Substitutions in a minibinder against a DUF1326 protein

The target is a DUF1326 domain-containing protein from Pseudomonadota.

Target sequence: MNGNWRVEGTYFEACTCKGACPCLVGHDPTEGSCDALVAWHIDRGHCDDQALDGLNLAMALHAPGNMTDGDWRVVVYVDQAASEAQHQALVRIFGGQAGGHPAMLAGFVGEILGVESAPMDYRIEARHQALRIGEVASASLTALEGQDGGIVRLSGHPVAISPGHDLVLARNEGVSHRGHGLDWEFSDRTASYAAFQYSAA

Starting binder sequence: MSEEQQFKYESVKLFKDFANLDNAKTTIIEEPDPPDEEGYTEIAILEWPVKNKKGKFLGRLELFVKNETDVLLVKYSQTKQ

In silico complex, binder last:
């Protein structure tokens, strides 16, 4: 069921929530819903004998209340550079069907609206990250600047996409998505990024 | 106001704006302890009530700086009330 797999690299999240993402500071759901784009770039990975190096995966999601309460509606985007076998492996892993931390995250998902293959360009340059998913989605974000250009990190947040890694706090310059009933565009809102490591164990 | 004090207040403002915590109880640490073994000095504490489906909590953010690099580390914790 879980197989032998491991993926590691960098991810970001960018959302519409007032202030920090609700899961970061436990905001009351009376602040409404949250829309988010989340993406992973795999620096190194495998599933059995399939290498996953260099592939991207993204999710557009809508949380109807506090993100820690679940019931997320999610669209999954798999890098079209993936072969059929790589695509199936990524969907199993990030869909939570192969154990590991993604299986815990899948517990927050109420509905998968679709799984799409799309061209994906995920760029990481110093304090800046950007993603383009074909013609359907994009995001751009920059790490917050402390005095003298330092990095602002958050540790101990209550629900982590990447446990064991501090989040670099950021602000998005723009995020957009269209499709599957998740149509939104926003800017100057919360973002964060970090390294990630997931495995079957 | 000294540059160090101005930095403390600006750092608190940055994070209060980022985390939408304008109504948090803010404690500025005017005379902090020396840096810890990793070089971090605590400069402020923000506390606010949190209510969610799991219950009521006191949320707490501790803001730290690392003097030589000016890196801001923020530690979150919460205590069930």

All structures and binding effects here are computed rather than measured, and may be mistaken.

What does Val71Asp do in the binder's fourth strand? It is predicted to boost binding greatly. Valine only grazes the target's Ile151 and Arg153, whereas aspartate rests against Ile151, hydrogen-bonds to its backbone and forms a salt bridge with Arg153. Pairing a negative charge with that arginine probably explains much of the gain. Elsewhere, binder Glu10 meets target Gln147, and binder Lys53 forms a salt bridge with target Asp69. This variant becomes the incumbent, the design on which further substitutions are made until another scores above it.

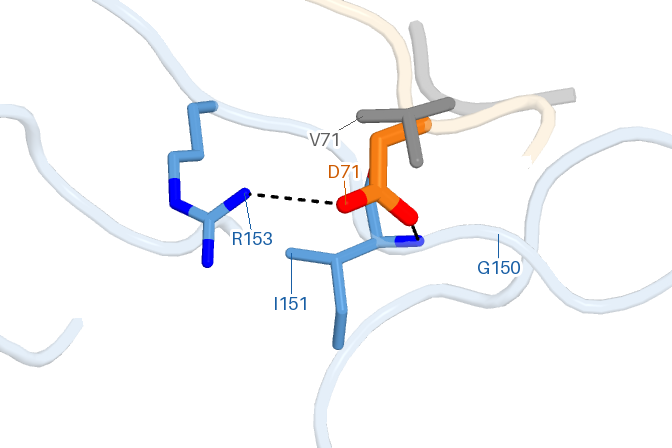
Val71Asp beside target Ile151 and Arg153, with the old side chain gray, the new one orange and target residues blue. Dashes in these pictures mark polar contacts in a single prediction; some don't hold up in repeat predictions, and the text doesn't count them.

What happens with Phe7Gln in the first helix and Leu73Asn in the fourth strand? The pair scores below the incumbent. Phe7 lies against target Gln147 and Leu73 against target Arg153, but their smaller, polar replacements only skim the surface. Lost packing is a plausible cause, though neither substitution can be blamed alone.

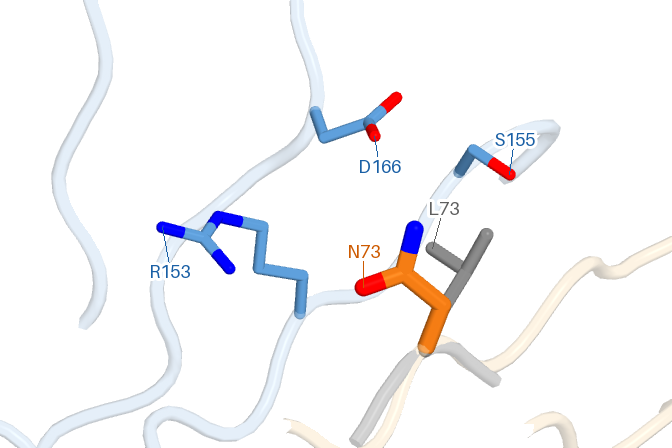
Leu73Asn with target Arg153, Ser155 and Asp166.

Does Lys75Leu, also in the fourth strand, make a difference? Predicted binding stays about the same. Lysine hardly reaches target Ser155, while leucine settles against it. A hydrophobic contact with a small polar residue seems to offer little, and the incumbent keeps its lysine.

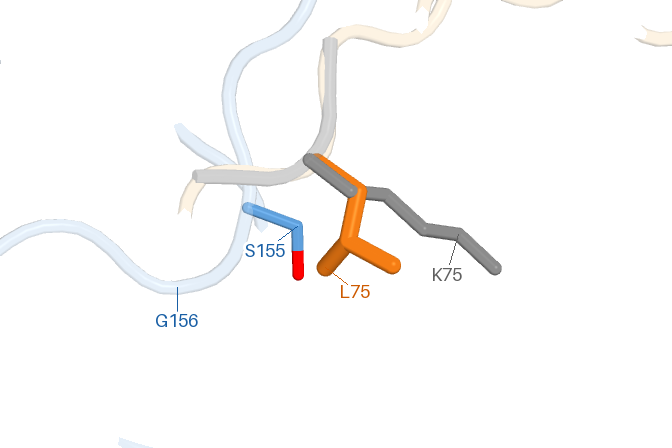
Lys75Leu near target Ser155 and Gly156.

How do Leu14Phe in the first helix and Leu72Val in the fourth strand fare together? They are expected to reduce affinity. Val72 preserves leucine's backbone hydrogen bonds to target Ile151 and Arg153, along with its contact with Val152. Phe14 gains packing against target Leu144, while neighbouring binder Phe15 shifts from target Leu169 to Val152. That rearrangement or the shorter side chain at 72 could be responsible.

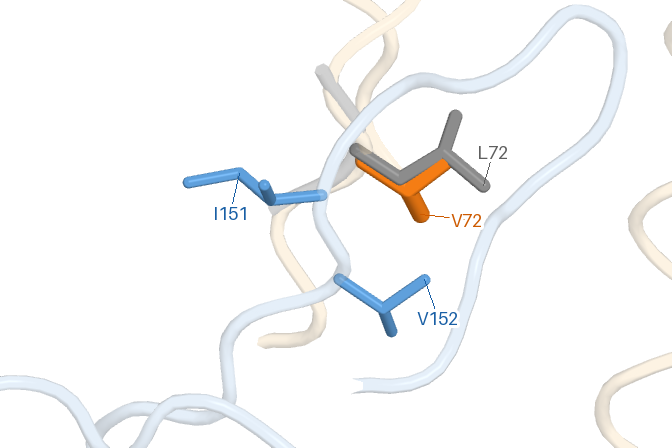
Leu72Val alongside target Ile151 and Val152.

What follows when Tyr76Phe removes a hydroxyl from the fourth strand? The variant scores about level with the incumbent and is not kept. Phenylalanine gives up a hydrogen bond to the backbone of target Val25, but still sits against Val25, Gly156 and Pro158 and keeps the backbone bond to Ser155. The hydroxyl therefore appears dispensable.

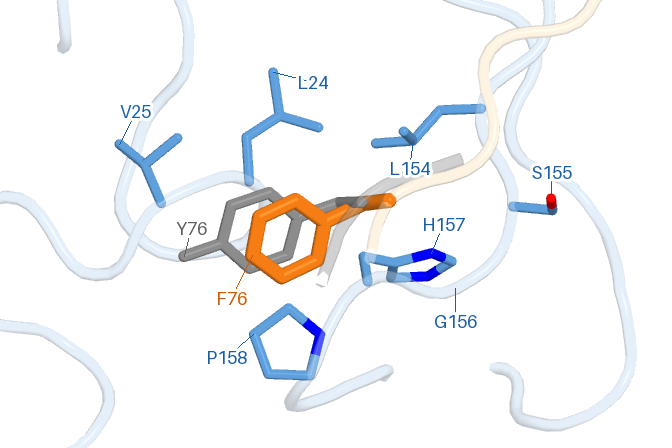
Tyr76Phe among target Val25, Ser155, Gly156 and Pro158.

What about Ser11Tyr in the first helix, combined with Asp71Met? This variant is predicted to bind worse. Where serine makes little contact, tyrosine covers target Gly146 and Gln147 and hydrogen-bonds to the latter's backbone, although binder Glu10 loses its hold on Gln147. Methionine leans on target Arg153 but has neither the salt bridge nor the bond to Ile151. Losing aspartate's polar interactions may outweigh the added packing.

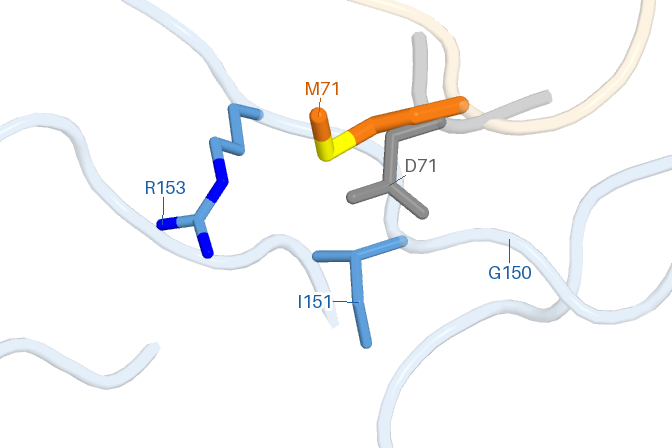
Asp71Met with target Gly150, Ile151 and Arg153.

How does the binder respond to Lys53Ile in a loop, together with Leu73Phe? The combination is predicted to diminish binding sharply. In the incumbent, Lys53 pairs with target Asp69 and Leu73 lies along target Arg153. The variant cannot be placed reliably on the target, so its contacts offer no explanation. Isoleucine cannot form a salt bridge and phenylalanine may be too bulky, but either cause is conjecture.

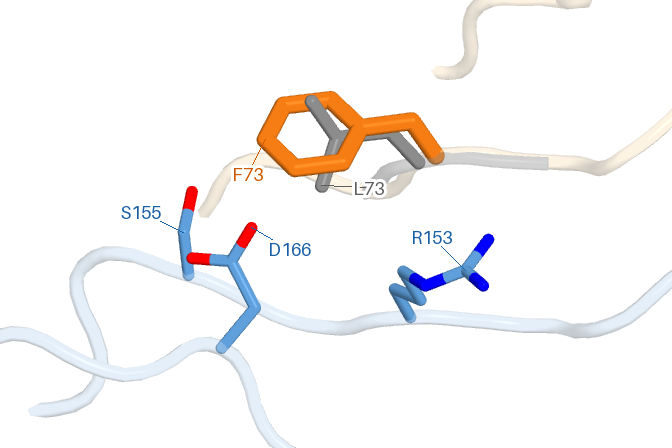
Leu73Phe shown with target Arg153, Ser155 and Asp166.

Where do Asp71Ile and Tyr76Leu leave the design? It scores below the incumbent. Isoleucine, like the original valine, only brushes target Ile151 and Arg153. Leu76 retains contact with target Val25 and Pro158 and the backbone bond to Ser155, but loses Gly156 and the hydrogen bond to Val25. The bridge from binder Lys53 to target Asp69 also goes. The result fits a preference for aspartate at 71, though the missing ring at 76 may contribute.

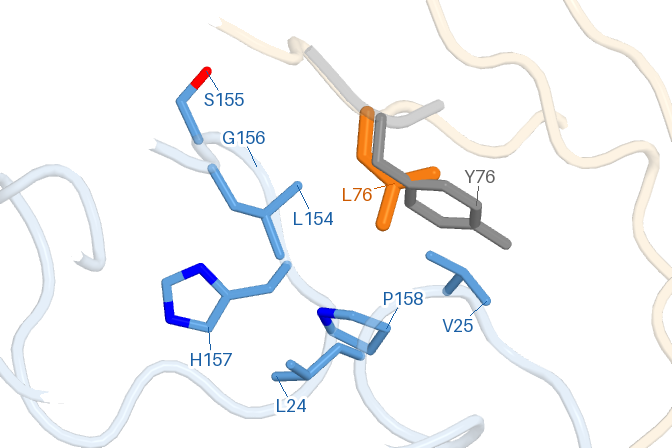
Tyr76Leu among target Val25, Ser155, Gly156 and Pro158.

What is the effect of Ala19Thr in the first helix with Leu73Ala? The two are expected to reduce affinity substantially. Threonine makes closer contact with target Ala20, but alanine at 73 scarcely reaches target Arg153, and binder Phe15 leaves target Leu169. These losses may matter more than the new contacts, which include binder Leu21 with target His27 and binder Tyr76 with target His157.

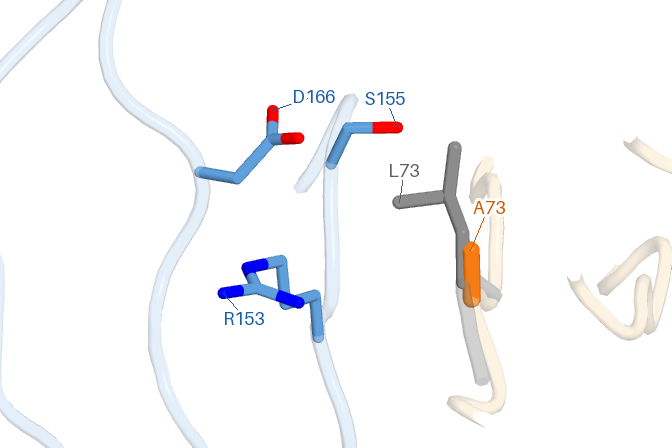
Leu73Ala near target Arg153, Ser155 and Asp166.

Does reversing a charge in the first helix with Glu10Arg matter? Expected affinity is essentially unchanged, and the incumbent stands. Arginine stays against target Gln147 and adds a hydrogen bond to it, while binder Asp70 loses its packing with target Asp148. Glutamine is neutral, which may be why either charge is tolerated beside it.

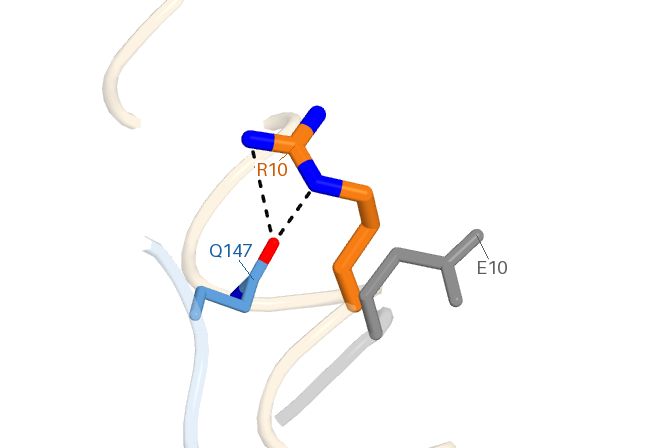
Glu10Arg next to target Gln147.

And what of shortening the same side chain with Glu10Asp? It scores about the same as the incumbent, so glutamate stays. Aspartate keeps the contact with target Gln147 and gains a hydrogen bond to it involving the backbone, while binder Lys53 loses its salt bridge to target Asp69. These changes may cancel, or both may be minor.

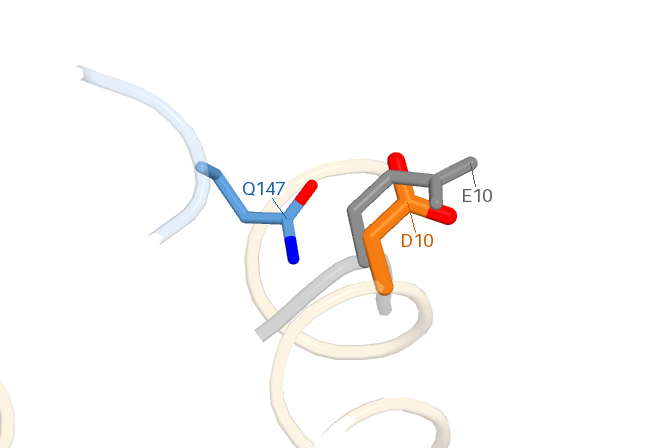
Glu10Asp next to target Gln147.

What comes of making Phe7Thr and Leu14Tyr together in the first helix? The variant is predicted to bind worse. Threonine lacks the ring that lies on target Gln147 and only skirts Asp148. Tyr14 adds a hydrogen bond to the backbone of target Glu145, and binder Glu10 adds one to Gln147. As with Phe7Gln, the result suggests that the ring is useful, but a second substitution again clouds the attribution.

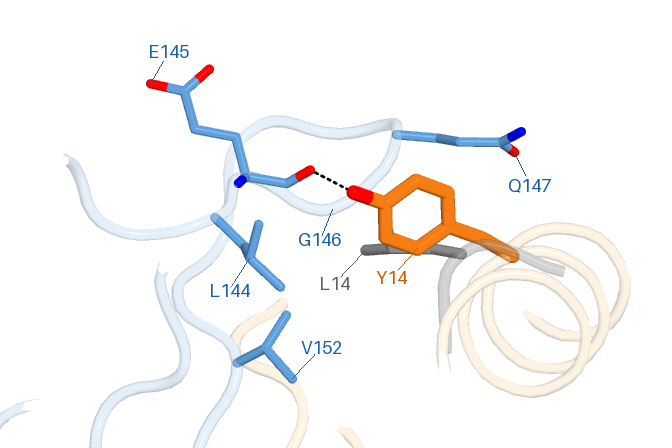
Leu14Tyr with target Leu144, Glu145, Gly146 and Val152.

How do Trp48Tyr in the second strand and Asp70Gly in the fourth compare with the incumbent? Together they score far above it, and both are carried forward. Tyr48 keeps tryptophan's packing against target Val25 and His27, exchanging a hydrogen bond to His27 for one to the Val25 backbone. Gly70 removes a negative charge that sits close to target Asp148, probably relieving repulsion. Binder Lys53 moves its salt bridge from target Asp69 to the target's own Asp71, holding Asp69 through a backbone hydrogen bond. Meanwhile, binder Tyr76 loses its hydrogen bond to Val25, and binder Glu10 eases away from target Gln147. Each substitution's share of the gain is unknown.

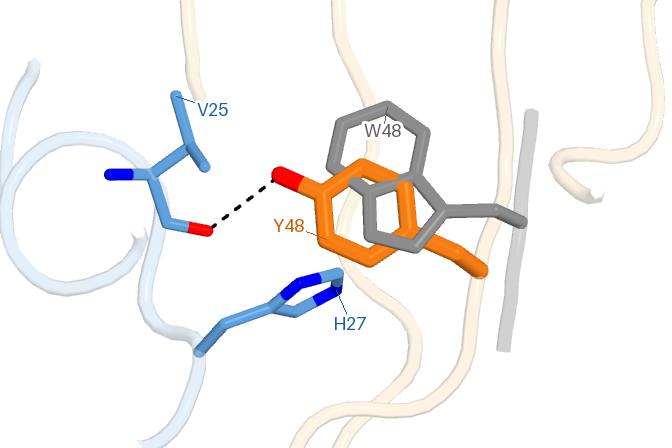
Trp48Tyr beside target Val25 and His27.

What does Glu10Asp do on this background when joined by Leu73Gln? The pair is expected to enhance affinity, and the variant becomes the incumbent. Either acid at 10 makes only faint contact with target Gln147. Glutamine trades leucine's packing against target Arg153 for a hydrogen bond to target Asp166, which the shorter asparagine did not make, and binder Phe18 loses its packing with target Ala20. Since Glu10Asp alone changed little on the previous incumbent, Gln73 is the likelier source of the gain.

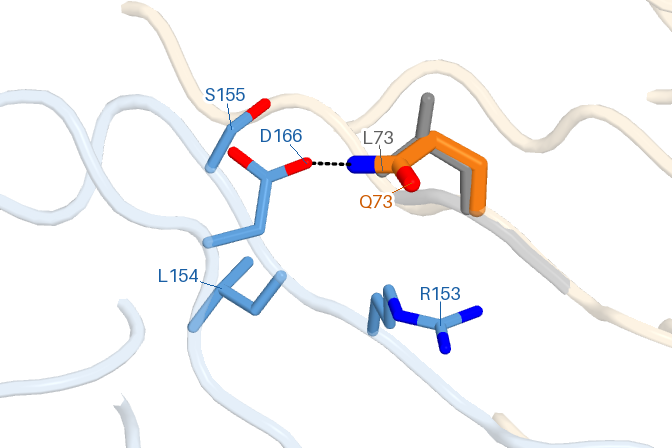
Leu73Gln with target Arg153, Ser155 and Asp166.

What happens with Leu72Gln on its own? It is predicted to diminish binding. Glutamine keeps the backbone hydrogen bonds to target Ile151 and Arg153 and still meets Val152, but adjacent binder Asp71 no longer packs against Ile151. A polar amide is probably a poorer partner than leucine for the hydrophobic Val152.

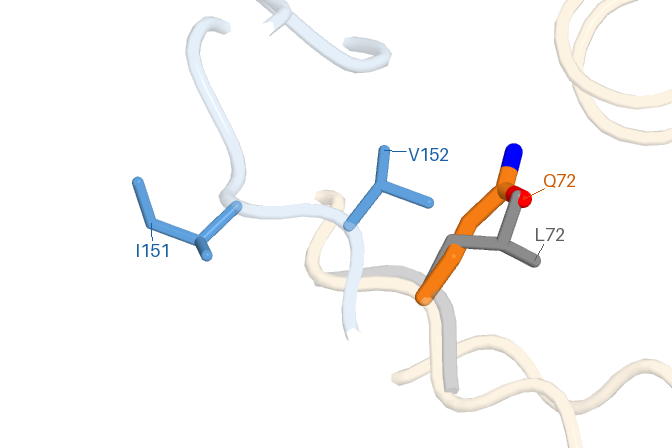
Leu72Gln alongside target Ile151 and Val152.

What if Gly70Leu accompanies Leu72Gln? The variant scores far below the incumbent. Gln72 again preserves the strand contacts, Leu70 presses against target Asp148, and binder Phe18 picks up target Ala20 and Leu24. The drop exceeds that of Leu72Gln alone, which points to an extra cost from Leu70. Both leucine and aspartate at 70 run up against Asp148, so this target loop may prefer the room that glycine leaves.

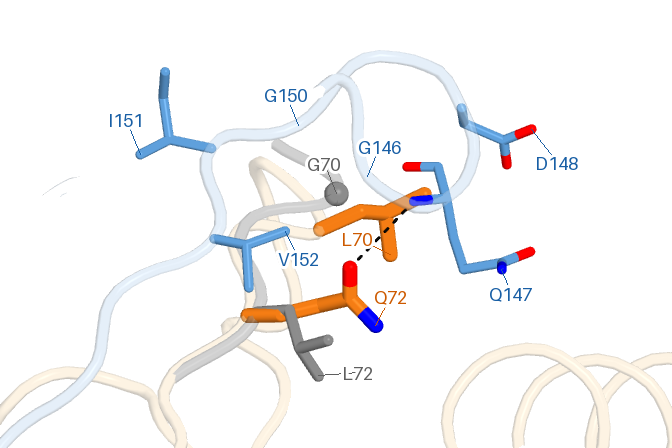
Gly70Leu and Leu72Gln with target Gln147, Asp148, Ile151 and Val152.

Which design comes out best overall? It carries Glu10Asp, Trp48Tyr, Asp70Gly, Val71Asp and Leu73Gln. It is predicted to bind far better than the start, and its interface is modelled with confidence.

Final binder sequence: MSEEQQFKYDSVKLFKDFANLDNAKTTIIEEPDPPDEEGYTEIAILEYPVKNKKGKFLGRLELFVKNETGDLQVKYSQTKQ

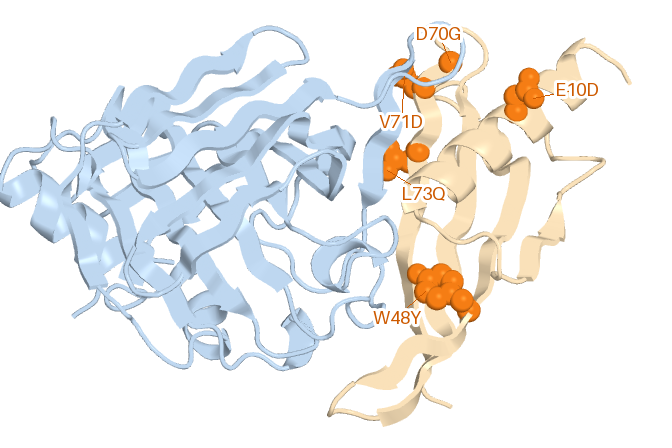
The whole final complex, with the target pale blue, the binder pale orange and side chains that differ from the start as orange spheres.

What does this target want from a binder? The predictions favor a strand that pairs with target Ile151, Arg153 and Ser155 through the backbone of binder positions 72, 74 and 76. Along it they favor aspartate at 71 for target Arg153, leucine at 72 for Val152, glutamine at 73 to reach Asp166, and tyrosine or phenylalanine at 76 against Val25 and Pro158. Glycine at 70 and tyrosine at 48 are favored as a pair. The best design also keeps binder Phe7 on target Gln147, binder Phe15 and Phe18 on target Leu169, and binder Lys53 near target Asp69 and Asp71. Binder positions 10 and 75 appear tolerant.

The predictions argue against a polar side chain at binder position 72. Less directly, because the evidence comes largely from paired substitutions, they disfavor bulk or negative charge at 70, hydrophobic residues at 71, short or aromatic residues at 73, aromatic residues at 14, and loss of the ring at 7.